A nanobody against the YdaS antitoxin

The binder covers a patch of loops and helices on YdaS, the antitoxin of a YdaST toxin-antitoxin system from Paracoccaceae. This surface mixes hydrophobic side chains, charged groups and exposed backbone.

Target sequence: MLKQSILHRMNQKELISIWGSAAALARALNKPEATVNHWFQRGSIPAKHDAAIIEAARRAGHVVTPEDLFKLRQEMARRMERAA

Starting nanobody: QVQLVESGGGLVQAGGSLRLSCAASGRDFSTYSMGWFRQAQGKEREFVATISSIGSRTYYTNSVKGRFTISRDDATNTVYLQMNSLKPEDTAIYYCAAIRSFGISALFRAKYYNYWGQGTQVTVSS

Co-folded model of the target and the binder:
């Protein structure tokens, strides 16, 4: 099981790394850092933010697709189920 | 920014082999995933092969699996496409392309790639 998680790098840390930190992502989205931290703490990024995240990634020189964010939500949801 | 220049194309008989090279210039080559695309006359540009920046995973379109091998050398900023058992339907202009992608899905679609070479012609005669 451990090798499976290493082989799939679709997680919230990898998304945040595009900007370097949650604070930098929050600035890129023009949102409070606490709002962005809450998304990752609860394992849920509201889908209404997808377009803004995709554009912020593009400005940072990275491609994020709507499918990428859908898969990320699935992984975040599964992590929350295991913790419950 | 990255600049890409392909080489190694040419005329070859069916069943033959060619090795395409893509010389990349610019910073941070190892952070890019690299792809080969091809465009036959009168057709849209299509995905051939890609090699990811992380783990150097490779992916191929079905028609080239087992015949083509993509590889990269980060020390020389070069991507290769080894093309064996060539068929007339492989005739096309071959393009090297570069992308930084969060996930895998963008790697298969030309529209997401930001940097492109000018292409090299491969012609396979029967």
């Amino acid at each position: 099981m451990l090798k499976q998680s290493i082989l799939h790098r679709m997680n919230q840390k990898e998304l945040i790394s595009i900007w370097g930190s949650a604070a930098a992502l929050a600035r890129a989205l023009n949102k409070p850092e606490a709002t962005v931290n809450h998304w990752f703490q609860r394992g849920s990024i509201p889908a209404k933010h997808d377009a803004a995240i995709i554009e912020a990634a593009r400005r940072a020189g990275h491609v994020v697709t709507p499918e990428d964010l859908f898969k990320l939500r699935q992984e975040m949801a599964r992590r929350m189920e295991r913790a419950a | 920014q990255v600049q890409l220049v392909e080489s190694g194309g040419g005329l070859v008989q069916a069943g033959g082999s060619l090795r395409l090279s893509c010389a990349a210039s610019g910073r941070d080559f190892s952070t890019y995933s690299m792809g080969w695309f091809r465009q036959a006359q009168g057709k849209e540009r299509e995905f051939v092969a890609t090699i990811s920046s992380i783990g150097s995973r490779t992916y191929y379109t079905n028609s080239v699996k087992g015949r083509f091998t993509i590889s990269r050398d980060d020390a020389t900023n070069t991507v290769y496409l080894q093309m064996n058992s060539l068929k007339p339907e492989d005739t096309a202009i071959y393009y090297c392309a570069a992308i930084r992608s969060f996930g895998i899905s963008a790697l298969f679609r030309a529209k997401y790639y930001n940097y492109w070479g000018q292409g090299t012609q491969v012609t396979v005669s029967s």

All structures and binding changes here are computed, and none has been checked by experiment. Numbering is sequential along each chain, not by an antibody scheme. Each round makes substitutions in the reference, the best binder so far.

Q: Binder N114, in CDR3, only grazes target V63. Is N114Q likely to strengthen binding?

A: Yes, likely, and it joins the reference. Glutamine hydrogen-bonds to the backbone of target G61 and packs against V63. Its extra methylene probably supplies the reach.

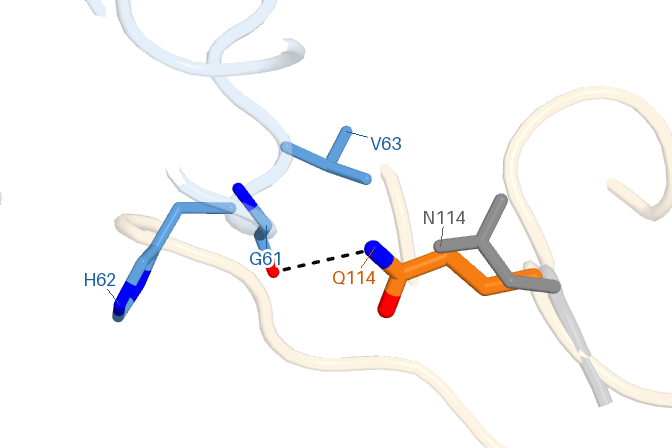
N114Q beside target G61, H62 and V63, with the old side chain gray, the new one orange and target residues blue. Each close-up shows one of several predicted models, with close polar atoms joined by dashes; only those that persist from model to model count as bonds in the text.

Q: Y59 in CDR2 brushes target H8, and I104 in CDR3 brushes target H8 and D68. Is this binder improved by Y59F with I104A?

A: It appears so, and both are kept. F59 and A104 rest on target L7, and A104 forms a backbone hydrogen bond with H8. Binder S101 takes up a hydrogen bond to target V63 as binder F102 loses one. A smaller residue at 104 may let the loop settle closer, though either substitution could be responsible.

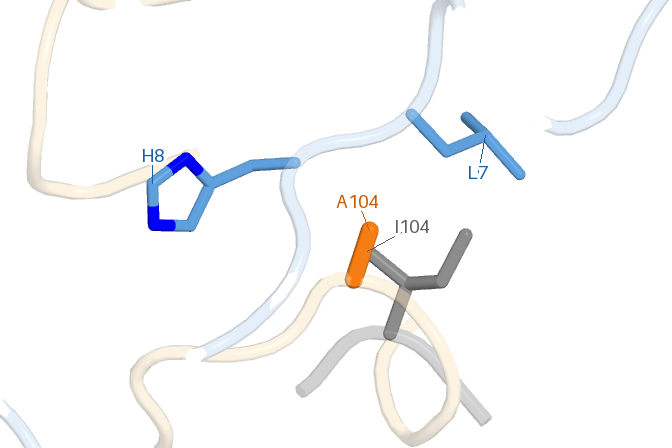
I104A beside target L7 and H8.

Q: In CDR3, I99 packs against target V63 and F108 against target L7. Is the I99K, F108I variant worse at binding than the reference?

A: Yes, it is predicted to be far worse. No reliable pose emerges, so any explanation is tentative. A charge beside valine and the loss of a ring beside leucine could each spoil hydrophobic packing.

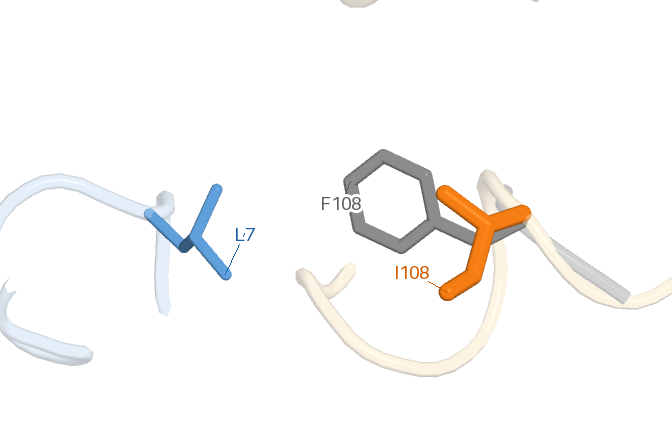
F108I near target L7, with the variant overlaid on the earlier pose.

Q: CDR3's R100 lies against target H62 and pairs backbones with target V63, while A104 holds target L7 and H8. Are R100L and A104I likely to strengthen binding?

A: No, they probably weaken it. L100 keeps arginine's contacts, but I104 loses alanine's. The pose shifts, and binder F59 and S101 let go of the target. Bulk at 104 is a plausible cause.

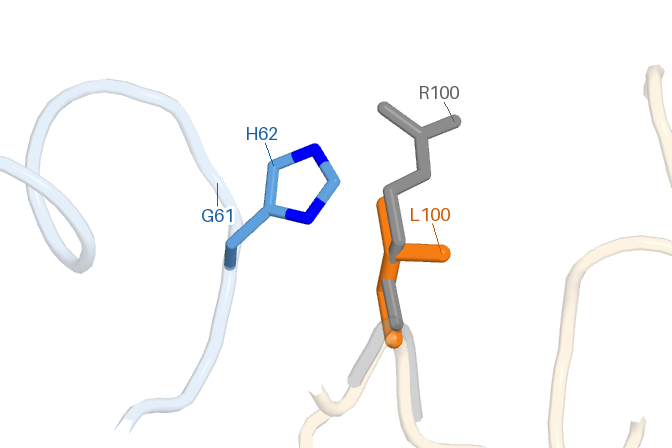
R100L beside target G61 and H62.

Q: I99 touches target V63, and R100 touches target H62 and V63. Is this binder improved by I99M with R100H?

A: It appears not; predicted binding worsens sharply. Both new residues keep those contacts, yet the pose moves and binder F59 and S101 again disengage. The native pair may help position the loop.

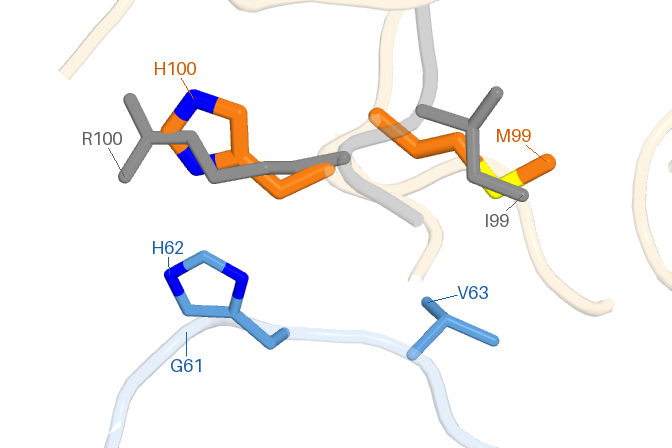
R100H and I99M beside target G61, H62 and V63.

Q: CDR3's S101 hydrogen-bonds to the backbone of target V63, and A104 sits against target L7 and H8. Is the S101N, A104L variant worse at binding than the reference?

A: Yes, worse in the prediction. N101 only skims V63, L104 only skims target D68, and binder F59 and F108 come off L7. Both sites may be too tight for larger residues.

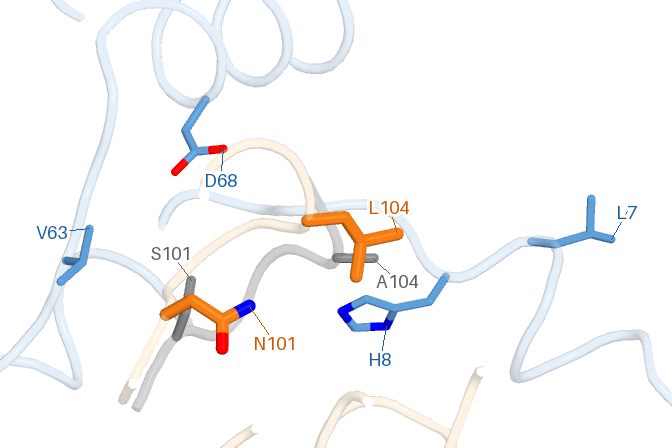
A104L and S101N near target L7, H8, V63 and D68.

Q: In CDR3, S105 hydrogen-bonds to target T65 and D68 and touches E67, while Y112 covers target V63 and T65. Are S105E and Y112G likely to strengthen binding?

A: No, they probably weaken it greatly. E105 forms a salt bridge with target K71 but sits near the like charge of E67. G112 hardly reaches V63, so the missing ring may be costly.

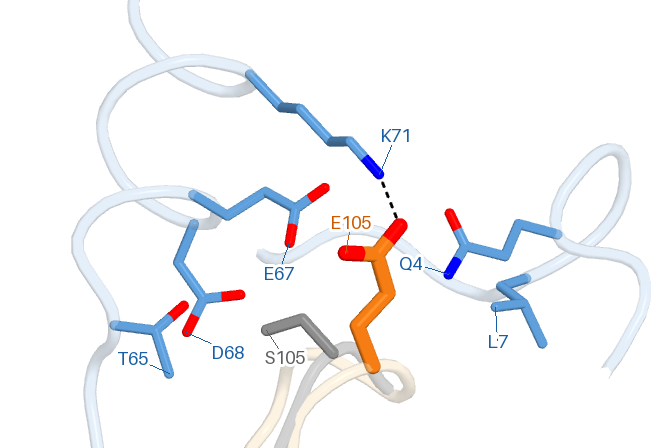
S105E near target T65, E67, D68 and K71.

Q: F59 rests on target L7, and CDR3's G103 lightly touches target H8, M10 and D68. Is this binder improved by F59M with G103S?

A: It appears not; modelled binding worsens. M59 moves to target L2. S103 hydrogen-bonds to D68, but binder S105 loses its bonds to target T65 and D68. The new bond may simply displace existing ones.

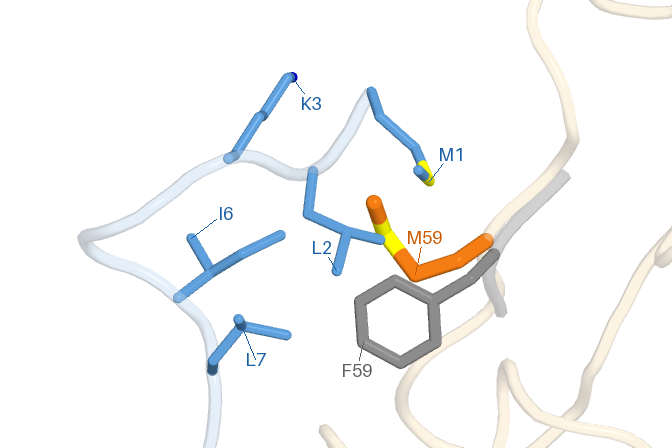
F59M near target L2, I6 and L7.

Q: A104 engages target L7 and H8, and Q114 engages target G61 and V63. Is the A104G, Q114N variant worse at binding than the reference?

A: Yes, far worse by prediction. Both new residues make only glancing contact, and binder S101 loses its hold on V63. Glycine probably removes useful packing and loosens the loop, while asparagine again falls short of G61.

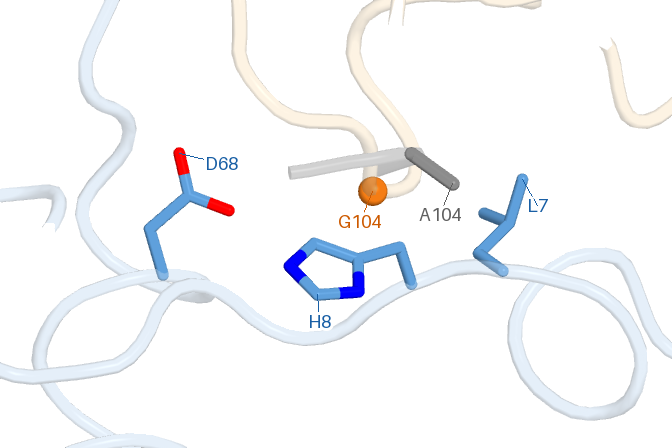
A104G near target L7, H8 and D68.

Q: R100 contacts target H62 and V63, and S105 contacts target T65, E67 and D68. Are R100K and S105E likely to strengthen binding?

A: No, they are probably neutral, so the reference stands. K100 keeps arginine's contacts, and E105 trades serine's hydrogen bonds for a salt bridge with target K71, perhaps an even exchange. This points toward Y112G as the main problem in the earlier pairing with S105E.

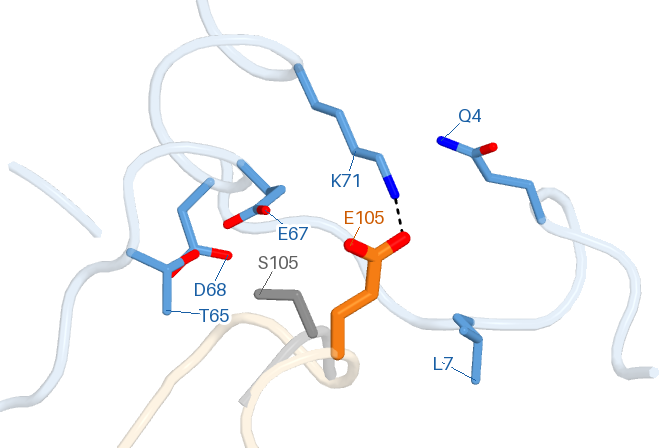
S105E beside target T65, E67, D68 and K71.

Q: CDR2's R57 grazes target I6, and R100 lies along target H62 and V63. Is this binder improved by R57Q with R100Y?

A: It appears not; predicted binding is much worse. Q57 gains a hydrogen bond to the backbone of I6, and Y100 keeps arginine's contacts, so the contacts do not explain the drop. Losing two positive charges might matter.

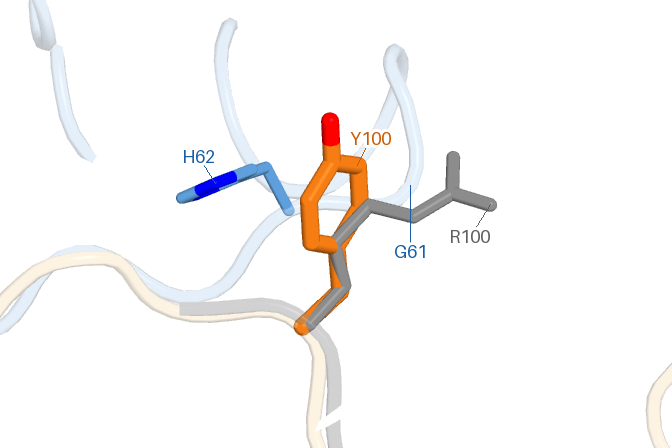
R100Y beside target G61 and H62.

Q: Y112 lies across target V63 and T65. Is the Y112S variant worse at binding than the reference?

A: Yes, it is expected to be worse. Serine scarcely touches V63 and leaves T65. This lone substitution suggests that a hydroxyl cannot stand in for the ring's broad surface.

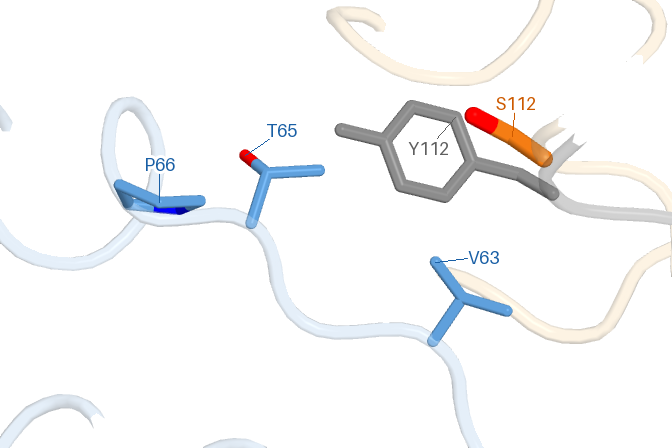
Y112S near target V63, T65 and P66.

Q: At that same contact with target V63 and T65, is Y112T likely to strengthen binding?

A: No, it probably weakens it severely. Threonine also seems too short to cover these residues. The contacts do not show why it fares worse than serine.

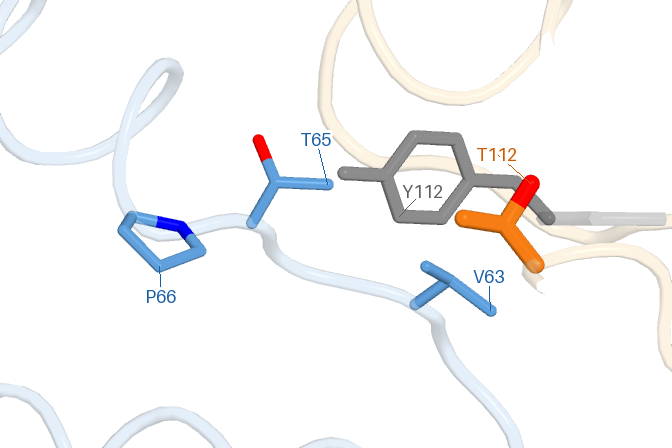
Y112T near target V63, T65 and P66.

Q: A104 packs against target L7 and pairs backbones with target H8. Is this binder improved by A104W?

A: It appears not; computed binding worsens. Tryptophan leans on H8 but loses the backbone bond and L7, and binder F59 and S101 disengage. As with isoleucine and leucine, bulk probably keeps the loop from seating.

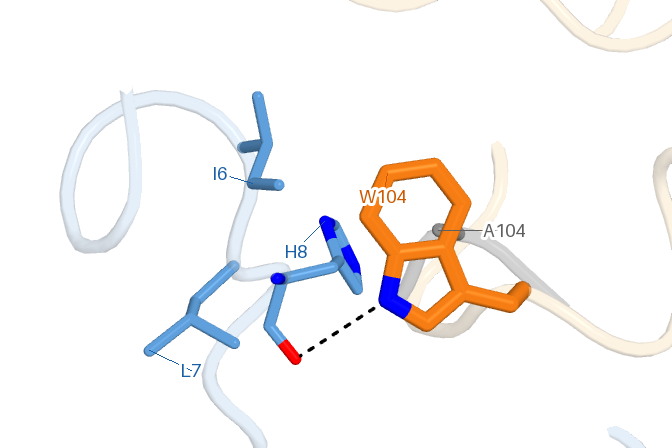
A104W beside target I6, L7 and H8.

Q: CDR2's G55 has no steady contact, and S105 hydrogen-bonds to target T65 and D68. Is the G55D, S105D variant worse at binding than the reference?

A: No, it is predicted to be better, and both are kept. D105 forms a salt bridge with target K71, despite nearby E67. D55 just brushes target H8, while binder I54 and A104 now pack against it. Glutamate reached K71 without a net gain, so the closer fit around H8 may contribute, but neither substitution is tested alone.

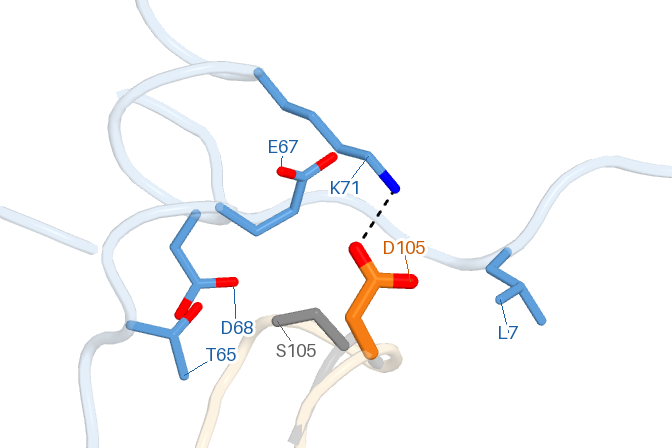
S105D beside target T65, E67, D68 and K71.

Q: S101 hydrogen-bonds to the backbone of target V63, and Y112 covers target V63 and T65. Are S101N and Y112Q likely to strengthen binding?

A: No, they probably weaken it greatly. The variant has no dependable pose. Disturbing two contacts with V63 at once may be too much, consistent with earlier losses at both positions.

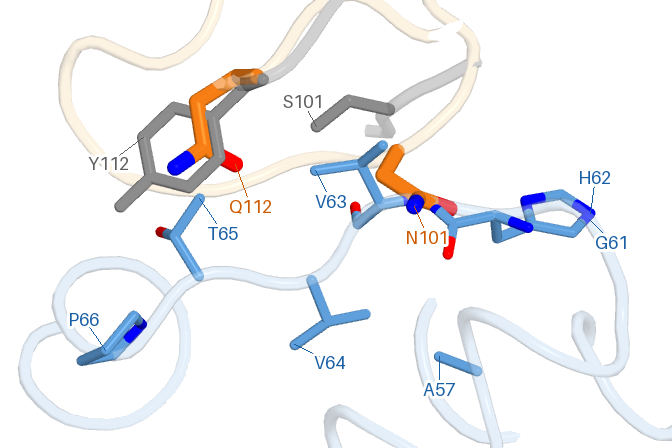
S101N and Y112Q near target H62, V63 and T65, with the variant overlaid on the earlier pose.

The best design carries G55D, Y59F, I104A, S105D and N114Q. It is predicted to bind far better than the start, with a confidently modelled interface.

Final nanobody: QVQLVESGGGLVQAGGSLRLSCAASGRDFSTYSMGWFRQAQGKEREFVATISSIDSRTFYTNSVKGRFTISRDDATNTVYLQMNSLKPEDTAIYYCAAIRSFGADALFRAKYYQYWGQGTQVTVSS

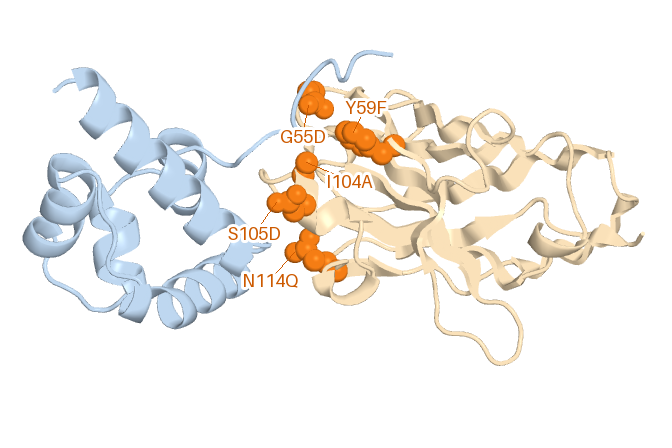
The final complex, with the target pale blue, the binder pale orange and side chains that differ from the start as orange spheres.

The predictions favor a binder whose CDR3 surrounds target V63. Binder I99 and aromatic Y112 provide hydrophobic cover, small S101 and longer Q114 hydrogen-bond to target backbone, and position 100 pairs backbone to backbone, preferably as arginine or lysine. Binder F102, never varied, packs against target M10, E14, I18 and H62.

Around target L7 and H8, they favor phenylalanines at binder 59 and 108 and alanine at 104. Aspartate at 105, facing target K71, is favored together with aspartate at 55. They disfavor small residues at 112, bulky residues or glycine at 104, and lysine at 99, although most of these preferences come from paired substitutions and only the losses from Y112S, Y112T and A104W are isolated.